A binder for this site on the DUF4087 domain-containing protein from Rhizobiaceae faces a mixed chemical problem. Leucine, alanine and tyrosine offer nonpolar surface to cover, but they lie among glutamates and backbone groups that need water or another hydrogen-bonding partner. Our starting point is a minibinder of 75 residues.

Target sequence: MKTIRLALAALIGLGASSALAAPENRCGWVMNPTPGNWYLLDRDGDWTLSEQGSENEALGMENIGDISAGDYVASNGNYGYACGCMKVEADHAAKRITAVYSFSQKKISQCSKDKSLPKPE

Starting binder sequence: MTRRERARRRAERIIERVAPRRVRRAVARNGFRLERAFVRDDGSYAFRALTARGNPLYITEDLRLLPDASGLRPV

Co-folded model of the target and the binder:
């Protein structure tokens, strides 16, 4: 009896997953390799923020700002990548970031020394 | 029709009247739902949308995210 009630309470407690509505914090390589194309490469793979010529653009891209003003690798003219953490809304099925609530640019070394991350180049 | 349903339909009619196409498209393509319109201090509109996970967002007519509802007045 007690074990059955505990199991049911755990299942009902999945409603506490509404606290999972909280935005996610994701850190990794913030890629802007060409105009209008933006991606985050983190430990879970590649996420799309924006693609040129498509309407697949996250709300709140302005919160990323000018990554070239910080610690940044200009791998393609003025375009390239940086290391950063962002508070986001994510669509896991589509591997898209759909909103960026905030962004904090980090030193390149934070990402380059992180073995869980893919290589940016 | 309940009071809650009337309030919801009123909010929808206001959105239909004042929400620019660019806001409607941006909300839809990100899987969000427009919920309510507000007026900003400068007379422009802002919009609350709900994400698929239930988080509220506040979006200006030109698609900028506001940090919260501060300064927004109901339409």
């Amino acid at each position: 009896m007690k074990t059955i009630r505990l199991a049911l309470a755990a299942l009902i407690g999945l409603g506490a997953s509404s606290a999972l509505a909280a935005p996610e914090n994701r850190c990794g390589w913030v890629m802007n390799p060409t105009p209008g194309n933006w991606y985050l490469l983190d430990r879970d793979g590649d996420w799309t923020l924006s693609e040129q010529g498509s309407e697949n653009e996250a709300l709140g891209m302005e919160n990323i700002g000018d990554i070239s003003a910080g610690d940044y690798v200009a791998s393609n003219g003025n375009y390239g990548y940086a290391c950063g953490c962002m508070k986001v809304e994510a669509d896991h099925a589509a591997k898209r970031i759909t909103a960026v609530y905030s962004f904090s640019q980090k030193k390149i070394s934070q990402c380059s020394k992180d073995k869980s991350l893919p290589k940016p180049e | 029709m309940t009071r809650r349903e009337r309030a919801r339909r009123r909010a929808e009619r206001i959105i239909e009247r004042v929400a620019p196409r660019r806001v409607r498209r941006a909300v839809a393509r990100n899987g969000f739902r427009l919920e309510r319109a507000f007026v900003r201090d400068d007379g422009s509109y802002a919009f609350r949308a709900l994400t698929a996970r239930g988080n509220p967002l506040y979006i200006t007519e030109d698609l900028r995210l506001l940090p919260d509802a501060s300064g927004l007045r109901p339409v």

Every structure here is computed, and every binding outcome is a prediction from a modeled interface, not a measurement. Each variant is compared with the parent sequence, meaning the best design up to that point.

## Variant 1: L65->Y

Binder L65 sits in a loop, where it rests against target L59 and G60 and makes a backbone hydrogen bond to target E62. All told, the L65->Y variant is predicted to bind the target far more weakly. The model finds no reliable placement for the binder, so we cannot read new contacts from it. A rigid aromatic ring may fit poorly where leucine lies. The parent sequence keeps L65.

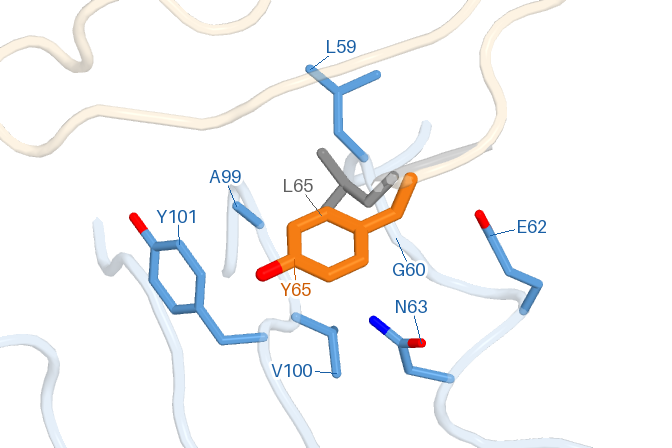
L65->Y near target L59, G60 and E62, with the old side chain in gray, the new one in orange and target residues in blue. Only one of the repeated predictions is pictured each time, with dashes for its possible hydrogen bonds; the text counts only contacts that most of the models share.

## Variant 2: F32->Y

Binder F32, also in a loop, lies against target L59, E89 and T98. Incorporating F32->Y is expected to reduce affinity. Tyrosine still meets L59 and forms hydrogen bonds with T98, including its backbone, but no longer packs against E89. Elsewhere, binder L57 reaches target A99, while binder N30 loses its hydrogen bond to the backbone of target E57. The new bonds apparently do not repay the cost of accommodating a hydroxyl, and F32 stays.

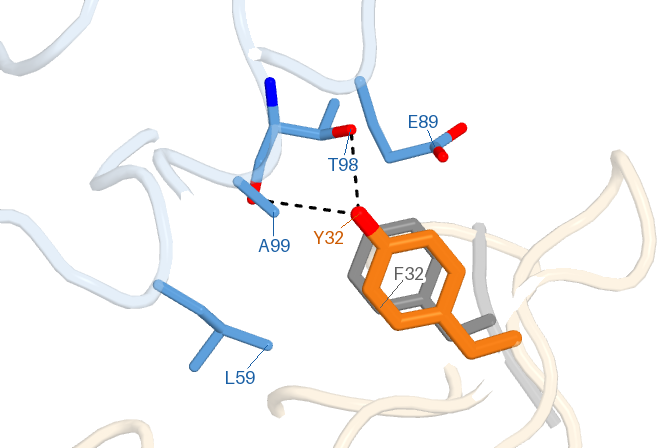
F32->Y with target L59, E89, T98 and A99.

## Variant 3: L65->W

Tryptophan now replaces the binder leucine that covers target L59 and G60. L65->W makes predicted binding much weaker. As with tyrosine, the bound arrangement is too uncertain to interpret. Tryptophan has ample nonpolar surface, so the likely obstacle is size or shape, and leucine is retained.

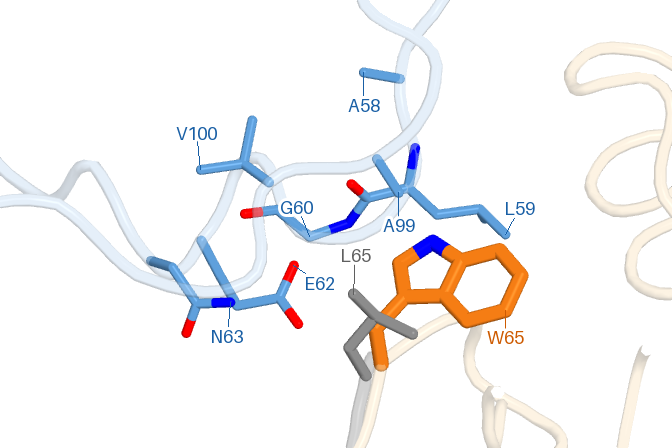
L65->W, laid onto the parent sequence's pose, near target L59, G60 and E62.

## Variant 4: T51->M

Binder T51, on the second strand, packs against target E89. Should T51->M be made, recognition of the target is predicted to deteriorate sharply. No dependable model of the complex emerges. Methionine is longer than threonine and has no hydroxyl, so it may crowd the glutamate while offering it no polar partner. The mutation is dropped.

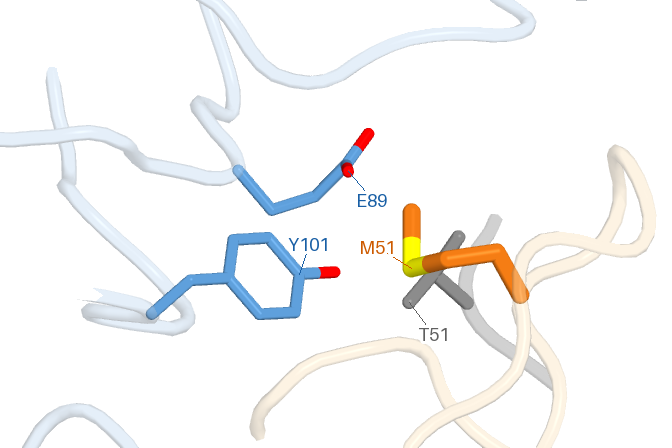
T51->M beside target E89 and Y101.

## Variant 5: R25->Y

On the binder's second helix, R25 forms a salt bridge with target E55. All told, the R25->Y variant binds the target more weakly in the model. Tyrosine finds no lasting partner on the target. The simplest inference is that a charge attraction is lost with nothing to replace it, and the parent sequence keeps R25.

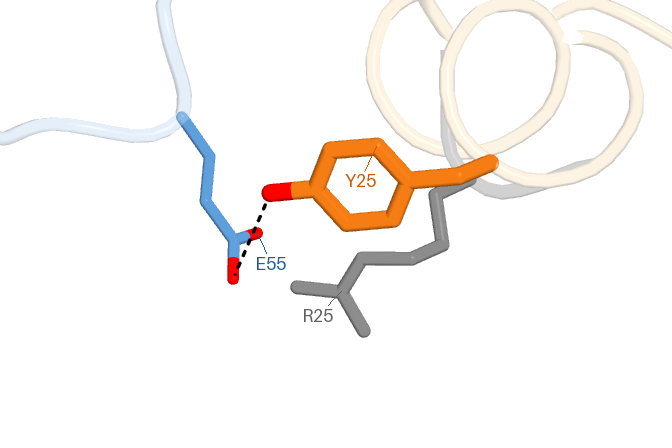
R25->Y with target E55.

## Variant 6: R53->S

Binder R53, in a loop, touches target A21 and forms a salt bridge with target E24. Incorporating R53->S is predicted to boost affinity. Serine keeps the A21 contact and trades the salt bridge for a hydrogen bond to target E89. A short side chain gives up less freedom on binding than a long arginine, which may make this trade worthwhile. The variant becomes the parent sequence.

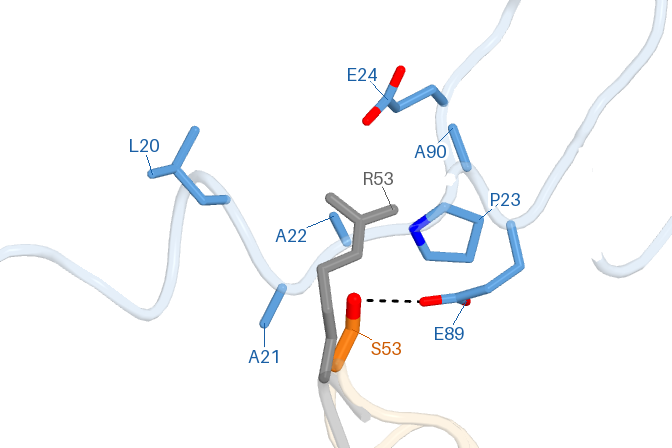
R53->S near target A21, E24 and E89.

## Variant 7: L57->V

Binder L57, on the third strand, leans on target Y101. L57->V makes computed binding essentially no different. Valine also reaches Y101, suggesting that a smaller aliphatic group suffices there. The salt bridge from binder R25 to target E55, absent from the current parent's model, reappears without a net benefit. L57 stays.

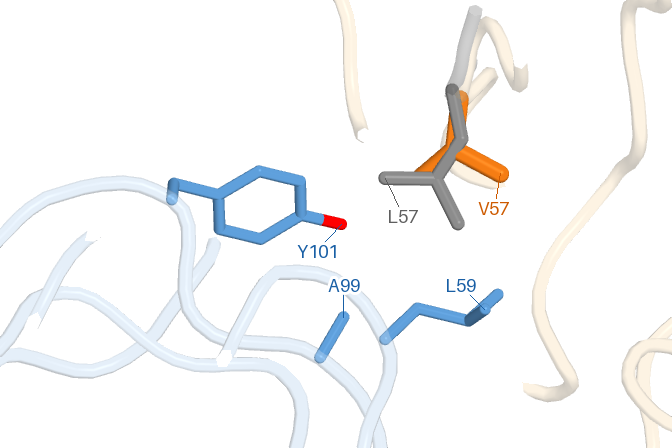
L57->V with target L59, A99 and Y101.

## Variant 8: L63->K

Binder L63 is a loop residue that only grazes target L59. Should L63->K be made, recognition of the target is expected to improve. Lysine makes only glancing contact with target L59 and E62, so direct contacts do not explain the gain. One possibility is that a positive charge suits the watery rim of an acidic site better than a hydrocarbon does. K63 joins S53 in the parent sequence.

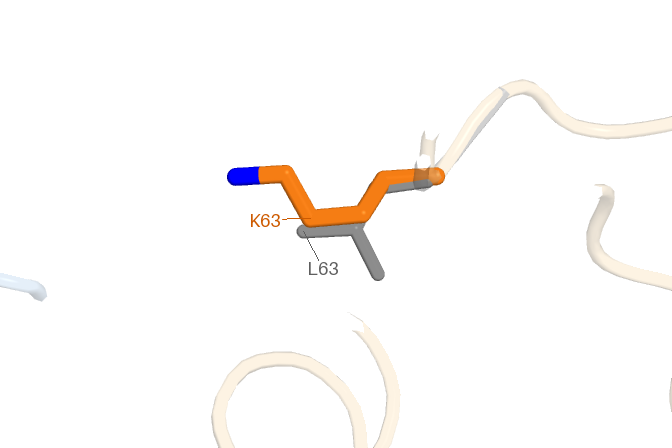
L63->K, with no target residue close enough to be drawn.

## Variant 9: L57->V

The valine mutation returns in the updated parent sequence, where binder L57 still contacts target Y101. All told, the L57->V variant is predicted to bind about as well as its parent. Valine again preserves the contact, supporting the idea that leucine's extra length matters little here. The parent sequence is unchanged.

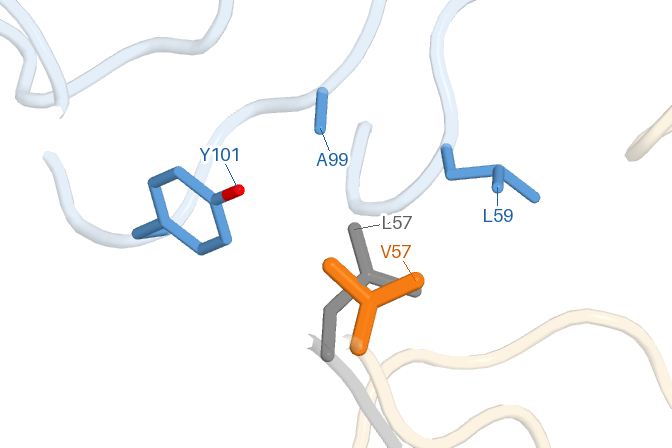
L57->V in the K63 background, near target L59, A99 and Y101.

## Variant 10: N55->E

From the third strand, binder N55 hydrogen-bonds to target E89 and to the backbone of target A21. Incorporating N55->E is not expected to alter affinity appreciably. The glutamate loses those bonds and settles against target P23. That packing may compensate, or the original bonds may be worth little more than bonds to water. N55 remains in place.

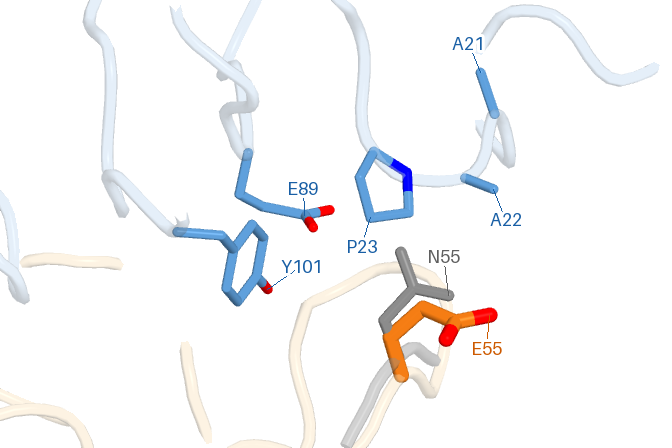
N55->E near target A21, P23 and E89.

## Variant 11: S53->I

In the current parent sequence, binder S53 hydrogen-bonds to target E89. S53->I makes modeled binding weaker. Isoleucine lies against target L20 and A21, but its side chain has no hydrogen bond to offer E89. With serine ahead of both arginine and isoleucine, this loop position seems to prefer a small polar group. S53 is kept.

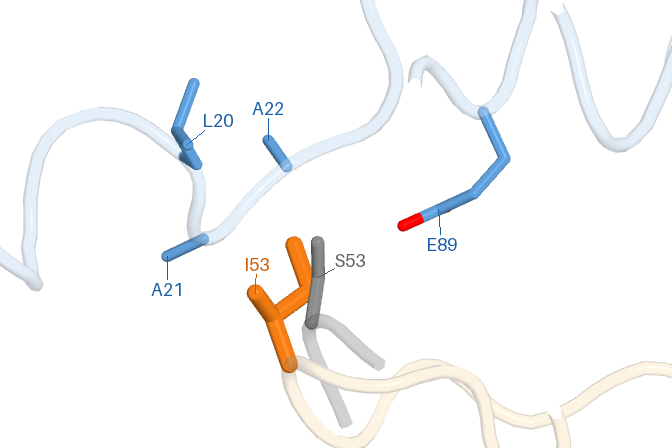
S53->I with target L20, A21, A22 and E89.

## Variant 12: F32->L

The ring of binder F32 now rests on target L59, T98 and A99. Should F32->L be made, predicted recognition of the target deteriorates greatly. Leucine merely brushes L59 and loses the other contacts. Being nonpolar is evidently insufficient, probably because spanning this patch takes the reach and flat face of a ring. Phenylalanine stays.

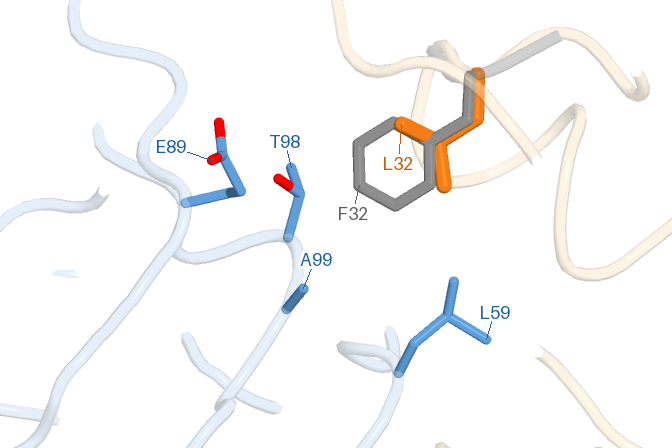
F32->L beside target L59, E89, T98 and A99.

## Variant 13: F32->E

This mutation puts a negative charge where the binder's ring covers target L59, T98 and A99. All told, the F32->E variant is computed to bind the target far more weakly. Glutamate holds no stable contact, and binder L65 also loses its packing against target L59. A carboxylate is probably ill suited to a largely nonpolar patch beside target E89, and the ring may help seat other parts of the binder. The mutation is discarded.

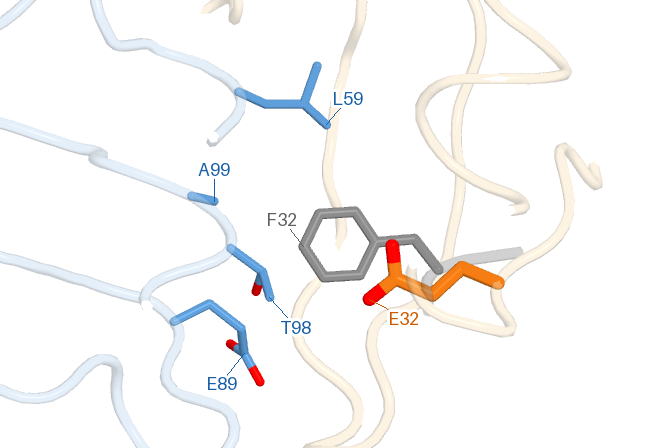
F32->E with target L59, E89, T98 and A99.

## Variant 14: L65->M

Binder L65 currently touches target L59, G60 and Y101, with its backbone bonded to target E62. Incorporating L65->M leaves predicted affinity about the same. Methionine preserves these interactions and reaches target V100, while binder I59 loses contact with target L59. A flexible nonpolar chain can presumably adapt where the aromatic rings cannot. With no clear gain, L65 stays.

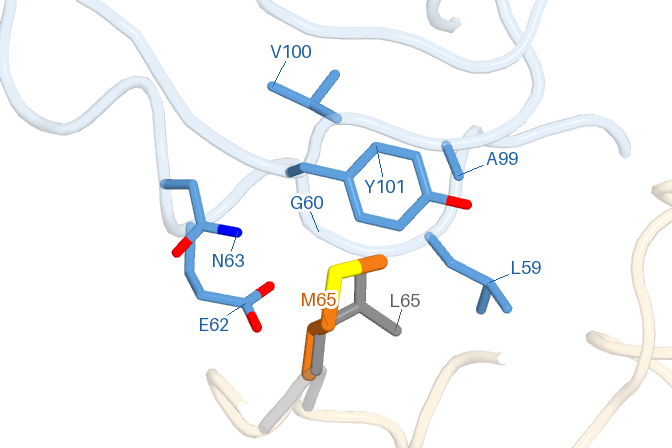
L65->M near target L59, G60, E62, V100 and Y101.

## Variant 15: T51->S

Binder T51 sits against target E89, and serine is threonine minus a methyl group. T51->S makes predicted binding stronger. Serine keeps the packing and adds a hydrogen bond to E89. Target L59 also gains contact with binder N30 and L57 while losing binder I59. Removing the methyl may let the hydroxyl turn toward the carboxylate, a picture of tight space that also fits the T51->M result. S51 enters the parent sequence.

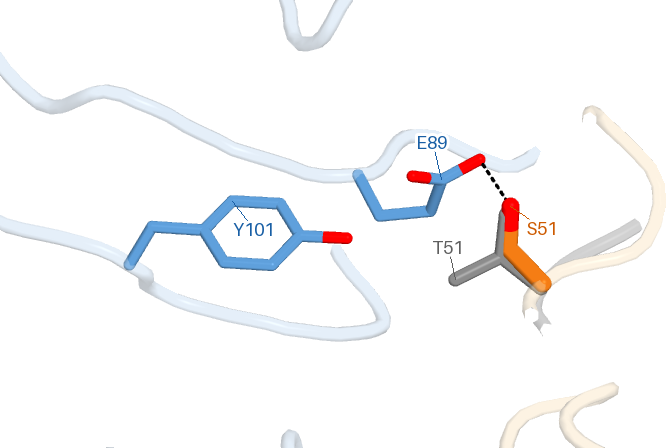
T51->S beside target E89 and Y101.

## Variant 16: L65->K

In this parent sequence, binder L65 covers target L59 and G60 and retains its backbone bond to target E62. Should L65->K be made, recognition of the target is predicted to deteriorate severely. Lysine gives up these interactions and lies against target N63.

The wider interface shifts too. Binder F32 exchanges target T98 for Y101, binder R29 swaps its bond to target R96 for one to the backbone of target E55, binder S51 loses its bond to target E89, and binder V27 meets target L59. Since the similarly flexible methionine is tolerated, charge on a nonpolar patch is the likely cause. Leucine is retained.

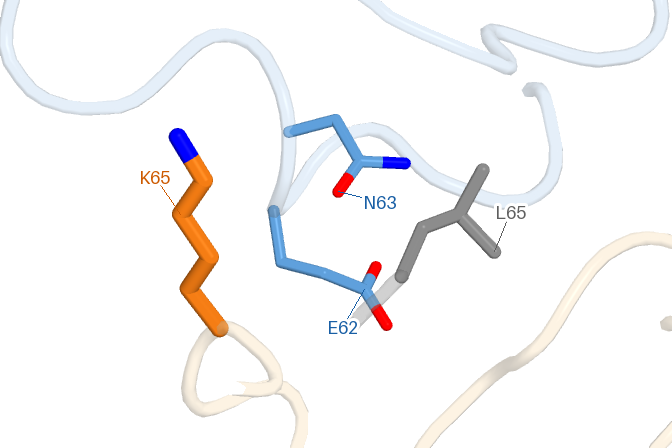
L65->K near target E62 and N63, with the old binder laid onto the new pose.

## Variant 17: R29->E

Binder R29, on the second helix, packs against target E55, forms a salt bridge with it, and makes a backbone hydrogen bond to target R96. All told, the R29->E variant is expected to bind the target much as its parent does. The packing and backbone bond survive, although like charges now sit close together. Those surviving interactions may matter more than a charge pair that water can screen. R29 stays.

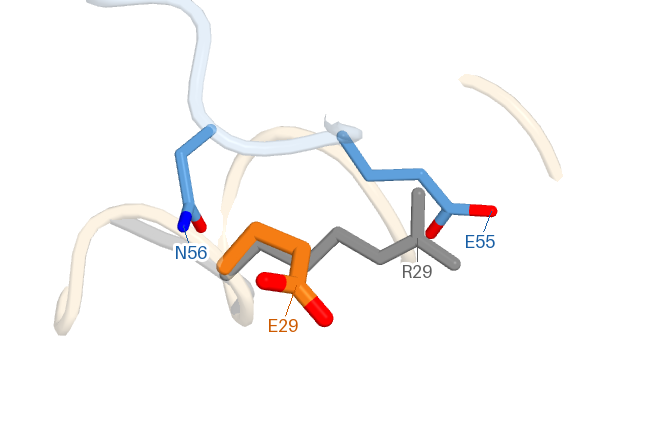
R29->E beside target E55 and N56.

## The resulting design

The best design overall carries T51->S, R53->S and L63->K. It is predicted to bind far more strongly than the starting binder, and its interface is modeled with confidence.

Final binder sequence: MTRRERARRRAERIIERVAPRRVRRAVARNGFRLERAFVRDDGSYAFRALSASGNPLYITEDKRLLPDASGLRPV

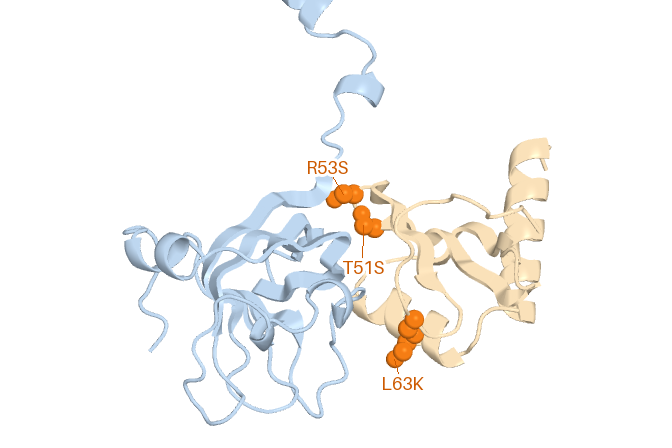
The whole final complex, with the target in pale blue, the binder in pale orange and the side chains changed by T51->S, R53->S and L63->K as orange spheres.

The predictions favor an interface carried by binder positions 32 and 65, both against target L59. Position 32 does best with phenylalanine: tyrosine is worse, and leucine and glutamate are far worse. Position 65 calls for leucine or methionine, so avoid bulky aromatics and lysine there.

Near target E89, the predictions favor small hydroxyl-bearing residues at binder positions 51 and 53, and disfavor methionine at 51 and arginine or isoleucine at 53. In the final model, S51 hydrogen-bonds to target E89 while S53 rests on target A21. At the binder's rim, lysine is preferred to leucine at 63, and arginine to tyrosine at 25, although neither holds a steady contact in the final complex.

Binder positions 29 and 55 tolerate glutamate, and 57 tolerates valine. Binder N30 and R64 also contact the target, but their preferences are untested. Above all, the predictions favor well-fitted nonpolar side chains over target L59 and compact polar ones beside target E89.